The target was a MarR-family DNA-binding transcriptional regulator from Paenibacillus. Its binding site was a broad, mostly helical surface, with hydrophobic patches interspersed among charged side chains.

Target sequence: MLDNEDYVARILRATMSFYRRIGPQMSHFKEMGLTGPQFHVLNWIAETGPGKITQLAEMMEVKPSAITVMIDRMEQNKLVVRHHDENDRRVVMVSLTEHGQSVLKEAKKRTFEVIKQYYSRLDQDELESLMKISEKLQNIAGDENDGSGKCCKS

Starting binder, a 90-residue minibinder: SSDILEELIEEAKDDVKDSAREYGDDDLEDLFKDAYDDDDDDDDDDDDDDRITTLTRLFTLLGFNFFGNDLFNVFRQLFRVLARLLRRRA

Backbone model:
């Protein structure tokens, strides 16, 4: 039996390989003047509302300085607008424009069609198993987050 | 392999660079360079937490095309479980 580290590494490599194979097939982003990271930001803001630069950096797991460059480009392309937080004018909030929402909607549609081509090769039992495994891992991560992954509760 | 985390990190770095080049994705390139190409960013703590954080960031960069997809959330939860498993071995 392979040890747990070998199984974990194989899963991660397979996941990276999948992302690598699908990433270049997202040619619609270039056609739309959009990048993958920009798509991610638009989607997050659409689901959660306006966000701080620091929240975007945390969500993307990168440095705030790197986010600022990307947000500059997105604002120049009129995908987002910056405005000051009403509680602290030093805090920059980022919101979608109407154009950004329109671009996001089309990008989501086309991204789904690319991903669907790969998922159509899985049968339904495989898809359901993947979702169940995801839920199980979410529960395990929640339980093992020091047993009180409820920082907001305290 | 004795350096599985380092192998995964280098593979993920290569994958991010390849994705950025394929699309001409200046944002992905900039995010990567600010995070990982600079020698100053290679903080030499070198404990498993730092390397797992690095790998998680690289996976996030690779997964931007999947944001909002339930499968993306599966992969992020995988890293939390993996971090705990790898930490126990240390």

At the start, acidic residues on binder helices 1 and 2 paired with target R13, R20 and R73, while helices 4 and 5 supplied most of the hydrophobic contact. Below, binder residues go by position, and names such as R13 always belong to the target.

All structures, and every verdict on whether a change helped, hurt or left binding alone, were computed rather than measured. Each round applied substitutions to the template, meaning the best design so far.

## Round 1: positions 22 and 82

The substitutions were E to K at position 22, which had grazed target P24, and L to N at position 82, which had rested on V8 and L12. The variant was predicted to bind about as well as the template. The lysine found no steady partner and the asparagine only brushed V8, but position 79 picked up V8, perhaps compensating. The template stayed.

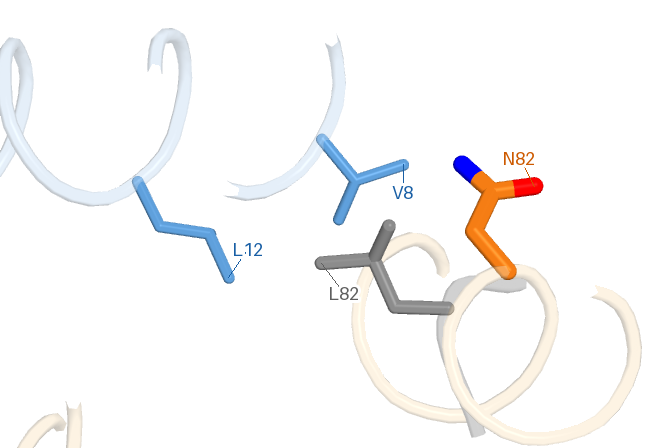
L to N at position 82 is shown beside target V8 and L12, with the old side chain gray, the new one orange and target residues blue. Here and below, any dashes link polar atoms that lie close in one sampled model; the text counts only contacts that most of the models share.

## Round 2: positions 31, 76 and 78

This round combined L to G at position 31, R to N at 76 and L to V at 78. Position 31 had covered target P37, V62 and A66, 76 had paired with E61, and 78 had touched L137. The modelled hold was neither firmer nor looser than the template's, so nothing was kept. The glycine and asparagine made only glancing contacts, and the valine shifted to S134. The lost interactions seemed dispensable, or were offset by new ones from helix 2.

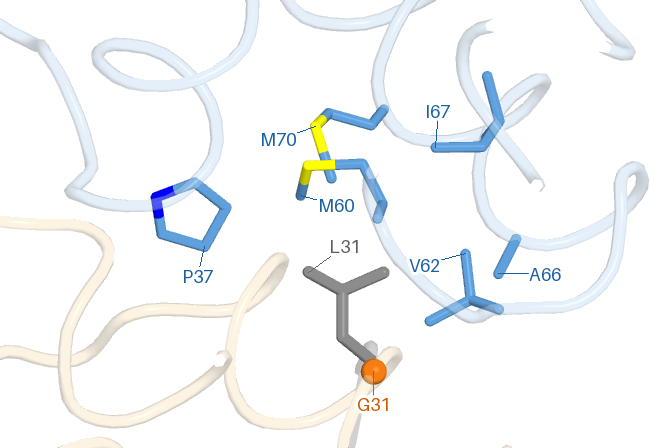
L to G at position 31 is shown with target P37, V62 and A66.

## Round 3: positions 66 and 70

F to E at position 66 replaced a ring lying against target F18, Y19, I22 and I115, and D to P at 70 replaced a residue without steady contacts. Predicted binding paralleled that of the template, which was retained. The glutamate still reached Y19 and I22, and the proline met Y119, possibly making up for some lost hydrophobic surface.

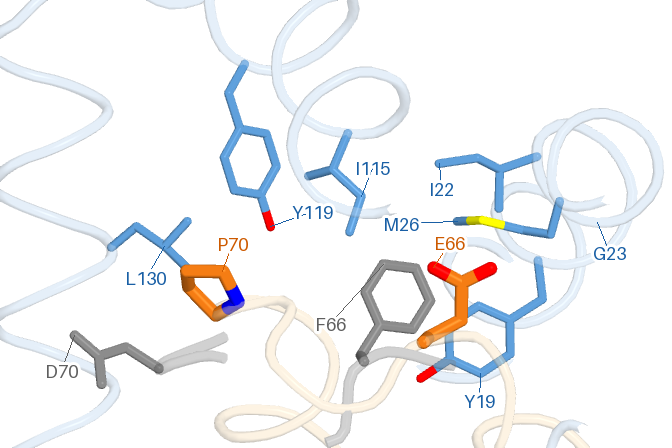
F to E at position 66 and D to P at 70 are shown with target Y19, I22, I115 and Y119.

## Round 4: positions 28 and 69

Next came L to F at position 28, which had sat on target P37, and N to Q at loop position 69, which had grazed I115. Per the model, the pair probably lowered affinity, and it was dropped. The phenylalanine stayed on P37 and the glutamine skimmed H40, N43 and E47. Nearby binder contacts with A66 and M26 disappeared, suggesting that extra bulk disturbed the fit.

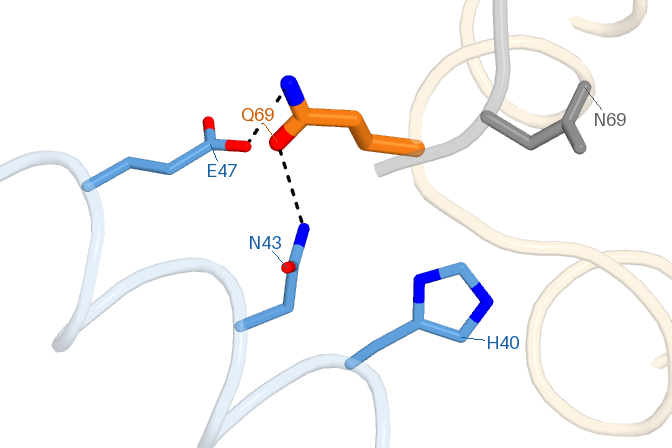
N to Q at position 69 is shown near target H40, N43 and E47, with the old binder laid onto the new pose.

## Round 5: positions 4, 23 and 64

Here the substitutions were I to V at position 4, Y to F at 23 and F to Y at 64. The isoleucine had touched target E5 and A9, the tyrosine had hydrogen-bonded to the G23 and M26 backbone, and the phenylalanine had lain against G36, P37, H40 and M60. Predicted affinity was neither gained nor lost, and the template stood. Position 4 kept only a light touch and 23 lost its hydrogen bonds, but both rings stayed packed, which may have been enough.

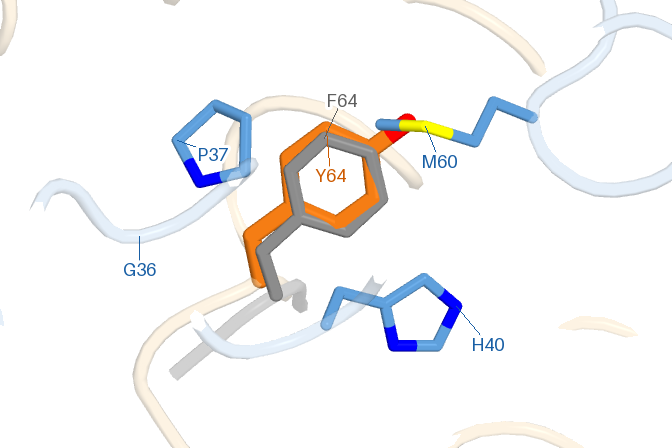
F to Y at position 64 is shown against target G36, P37, H40 and M60.

## Round 6: positions 23 and 65

Y to D at position 23 removed the ring from target G23, P24 and M26, while N to Q at 65 lengthened a side chain touching M26 and F29. Computed affinity was maintained, and the template stayed. The aspartate merely brushed K30, and the glutamine kept both partners. The tyrosine apparently contributed less than its contacts suggested.

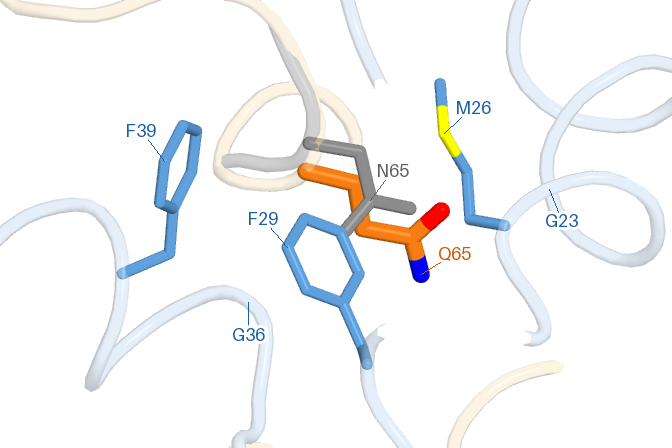
N to Q at position 65 is shown with target M26 and F29.

## Round 7: positions 8, 60 and 62

This variant carried L to F at position 8, T to I at 60 and L to V at 62, which had touched target R13, M60 and M16 respectively. It was predicted to bind worse than the template and was discarded. The phenylalanine spread across L12, R13 and M16, but both helix 4 positions lost steady contact, probably outweighing that gain.

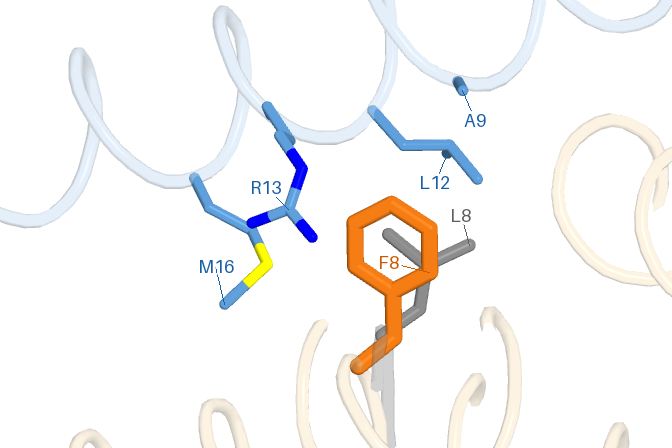
L to F at position 8 is shown with target A9, L12, R13 and M16.

## Round 8: positions 11, 62 and 72

E to D at position 11 shortened a salt-bridge partner of target R13. With it came L to Y at 62, previously on M16, and F to H at 72, previously on Y19 and H40. The modelled hold was looser, so the template remained. The tyrosine added Y19 and a hydrogen bond to the R20 backbone, but the histidine lost Y19 and the aspartate lost R13. The shorter acid plausibly could not reach its partner.

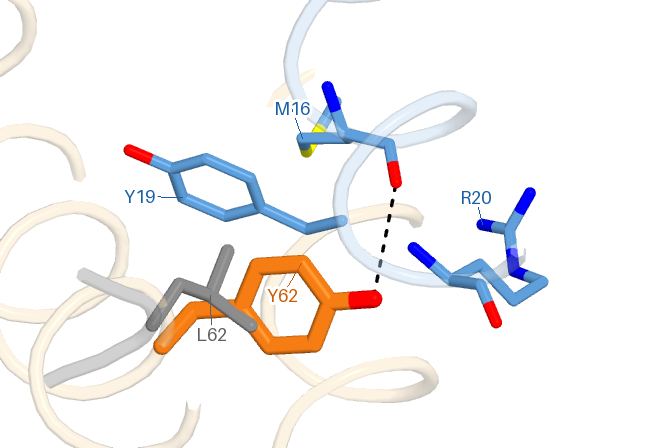
L to Y at position 62 is shown with target M16, Y19 and R20.

## Round 9: positions 74 and 78

On helix 5, V to N at position 74 and L to R at 78 replaced residues resting on target S134 and L137 respectively. In predicted binding this variant outperformed the template and replaced it. The asparagine met Q138, and the arginine stretched along S134, L137 and Q138. This partly polar surface may suit arginine, which offers a long hydrocarbon stem and a charged tip, though neither substitution was tested alone.

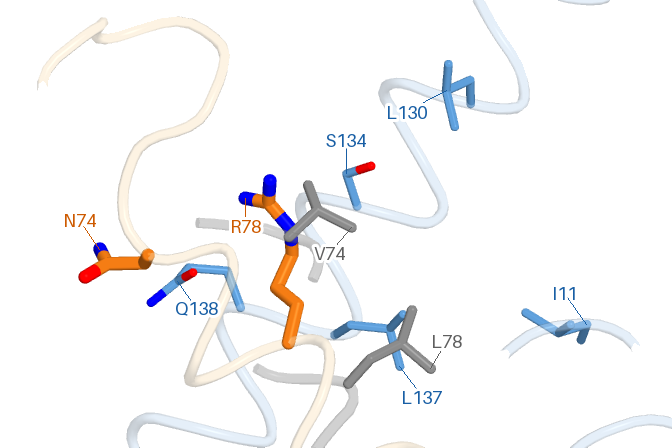
L to R at position 78 and V to N at 74 are shown with target S134, L137 and Q138.

## Round 10: positions 12 and 77

A to D at position 12 and Q to I at 77 altered two light contacts, the first with target M16 and the second with Q138 and A141. By the model's estimate, affinity probably fell sharply, and both were dropped. The aspartate pressed on M16, and the isoleucine only grazed A141. Placing a charge against methionine may have carried a desolvation cost, and losing the polar partner for Q138 could have added to it.

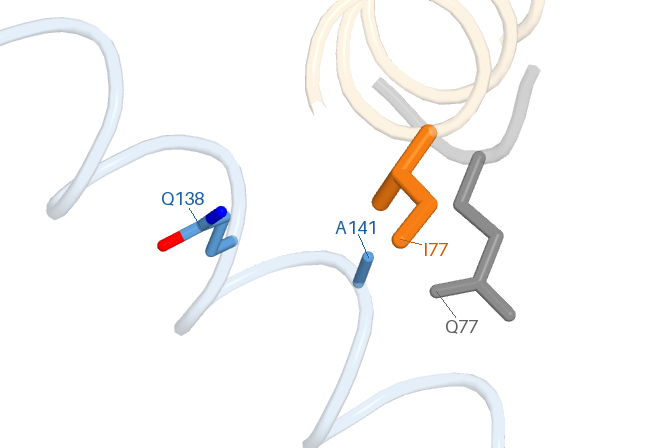
Q to I at position 77 is shown with target Q138 and A141.

## Round 11: positions 75, 81 and 86

Three helix 5 residues grew: F to Y at position 75 (on target Y19), V to I at 81 (on I140 and A141) and L to F at 86 (on E5 and V8). Predicted affinity was lost as a result, and the template stayed. All three kept their partners, with the isoleucine adding L137 and the phenylalanine A9. The contacts did not clearly explain the decline, although position 79 lost M16.

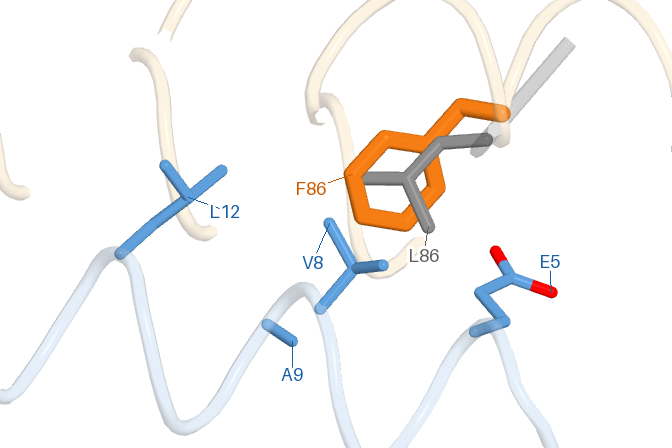
L to F at position 86 is shown with target E5, V8, A9 and L12.

## Round 12: positions 56, 59 and 63

Helix 4 received T to I at position 56, F to Y at 59 and G to F at 63. Only 59 had made steady contact, with target T15 and Y19. Computed affinity worsened, and nothing carried forward. The isoleucine stayed unengaged, the phenylalanine took Y19, and the tyrosine moved to L12 and M16, hydrogen-bonding to the L12 backbone. A ring replacing glycine may have displaced its neighbor.

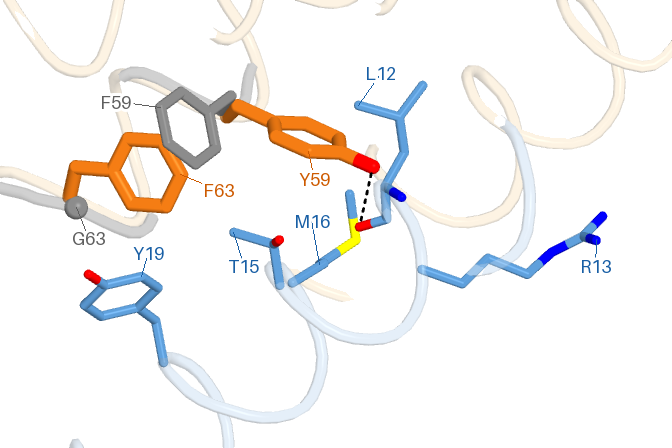
F to Y at position 59 and G to F at 63 are shown with target L12, T15, M16 and Y19.

## Round 13: positions 22 and 83

E to D at position 22 shortened a side chain that by now formed a salt bridge with target R20, and A to G at 83 removed a methyl grazing L12. The variant was expected to bind worse than the template and was set aside. Neither new residue held a steady contact. The broken bridge was one plausible cause, and glycine's poor helix propensity another.

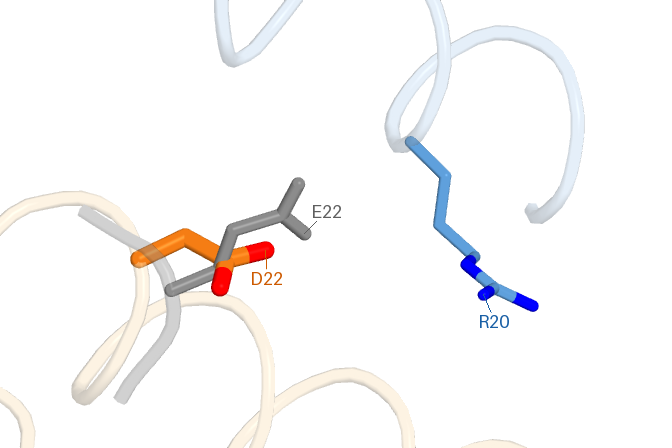
E to D at position 22 is shown with target R20.

## Round 14: positions 23, 64 and 69

This round brought Y to K at position 23 (on target P24), F to Y at 64 (on G36, P37, H40 and M60) and N to G at 69 (grazing F112). The modelled hold was firmer, and this became the template. The lysine lay on G23 and P24, the tyrosine kept the same partners, and the glycine brushed N43 and E47. Glycine may have relaxed the loop, or lysine suited the acid-rich binder around it. The tyrosine had appeared without benefit in round 5, but no single substitution could be credited.

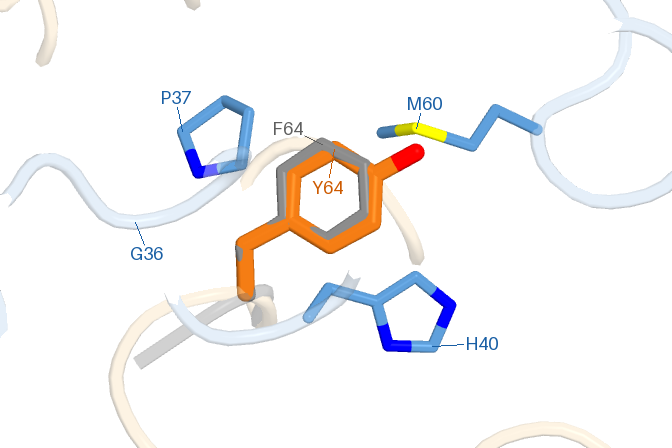
F to Y at position 64 is shown among target G36, P37, H40 and M60.

## Round 15: positions 15 and 23

D to V at position 15 replaced an acid lying against target R20, and K to F at 23 replaced the lysine on G23 and P24. In predicted binding the variant underperformed the template, which was kept. The valine touched M16 and R20, and the ring took over the lysine's contacts. Other positions lost contacts with P37, E61 and Y19, hinting at a shifted fit.

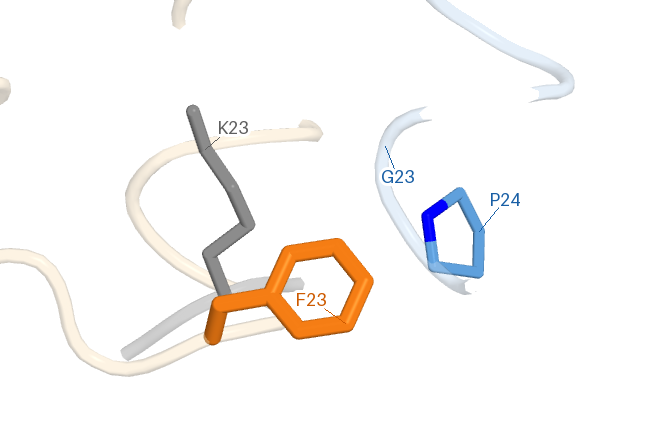
K to F at position 23 is shown with target G23 and P24.

## Round 16: positions 34, 70 and 72

The substitutions were D to A at position 34, D to R at 70 and F to Q at 72. Position 34 had touched target K63 and A66, 70 had sat near the like-charged E47, and 72 had rested on H40. Per the model, the combination probably boosted affinity, and it became the template. The alanine only skimmed A66 and the glutamine kept H40, while the binder backbone at 69 and 70 hydrogen-bonded to H40 and E47 respectively. Relief of charge repulsion was a likely contributor, though it was not isolated.

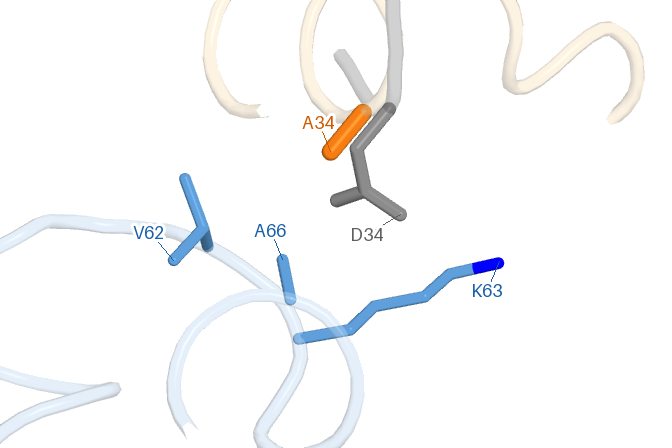
D to A at position 34 is shown with target V62, K63 and A66.

## Round 17: positions 19, 62 and 65

Next were S to N at position 19 (grazing target R20 and P24), L to I at 62 (on M16 and R20) and N to Q at 65 (on F29). A great deal of predicted affinity was lost, and the variant was dropped. The asparagine disengaged, the isoleucine moved to Y19, and the glutamine made only glancing contacts. Position 22 also lost its R20 salt bridge, and both 22 and 23 left P24, suggesting that this end of helix 1 had been dislodged.

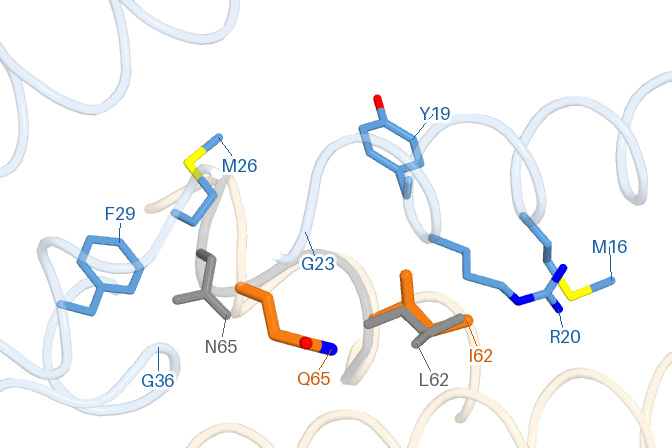
N to Q at position 65 and L to I at 62 are shown with target M16, Y19, R20 and F29.

## Round 18: positions 23 and 65

K to F at position 23 was paired with N to Q at 65, replacing residues on target P24 and F29 respectively. Computed affinity worsened, and the template stayed. Both contacts survived and the ring added G23, but position 22 lost P24 and 55 lost M16. These small shifts left the cause unclear, although replacing this lysine had also accompanied the decline in round 15.

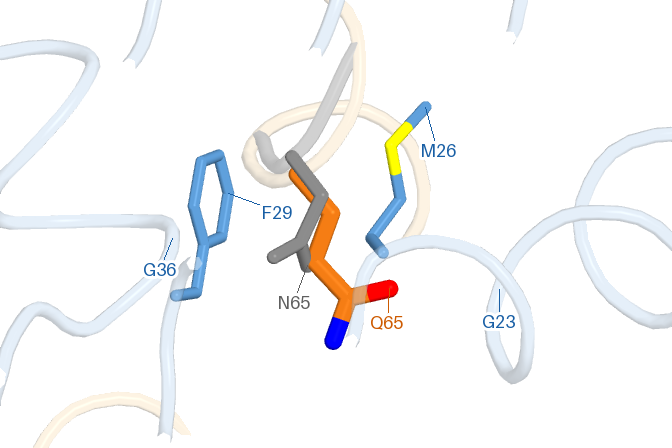
N to Q at position 65 is shown with target G23, M26, F29 and G36.

## What the predictions favored

The best design came from round 16 and was predicted to bind far better than the start. It carried the substitutions from rounds 9, 14 and 16.

Final sequence: SSDILEELIEEAKDDVKDSAREKGDDDLEDLFKAAYDDDDDDDDDDDDDDRITTLTRLFTLLGYNFFGGRLQNNFRQRFRVLARLLRRRA

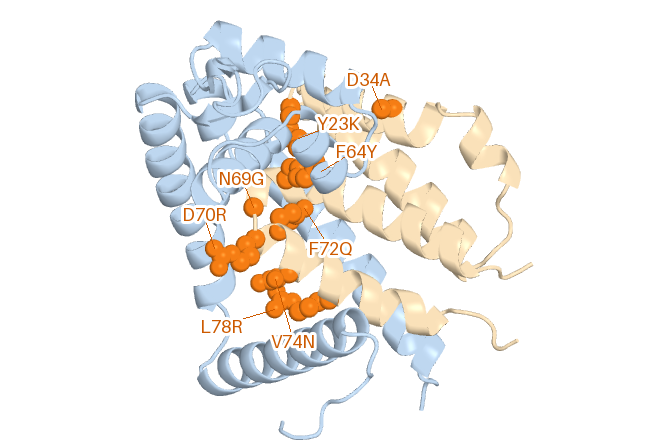
The final complex is shown with the target pale blue, the binder pale orange and side chains that differ from the start as orange spheres.

Because substitutions always came in groups, preferences at single positions remained inferences. The predictions favored acids facing the target's arginines: positions 7 and 11 for R13, 22 for R20, and 27 and 30 for R73. Glutamate looked preferable to aspartate at 11 and 22, although 22 tolerated lysine before its salt bridge formed.

The hydrophobic center rested on phenylalanines at 59, 66, 67 and 79 and leucine at 62, around target L12, M16 and Y19, plus an aromatic at 64 against P37 and H40. Every variant replacing the leucine at 62 fared worse, whereas 31, 66 and 82 tolerated drastic changes. Elsewhere the predictions favored lysine at 23, glycine at 69, arginine rather than an acid at 70 near E47, and polar residues at 74, 77 and 78 around Q138.

They argued against a charge at position 12 beside target M16, phenylalanine in place of the lysine at 23, and extra bulk along helices 4 and 5, where larger side chains often added contacts while predicted affinity fell.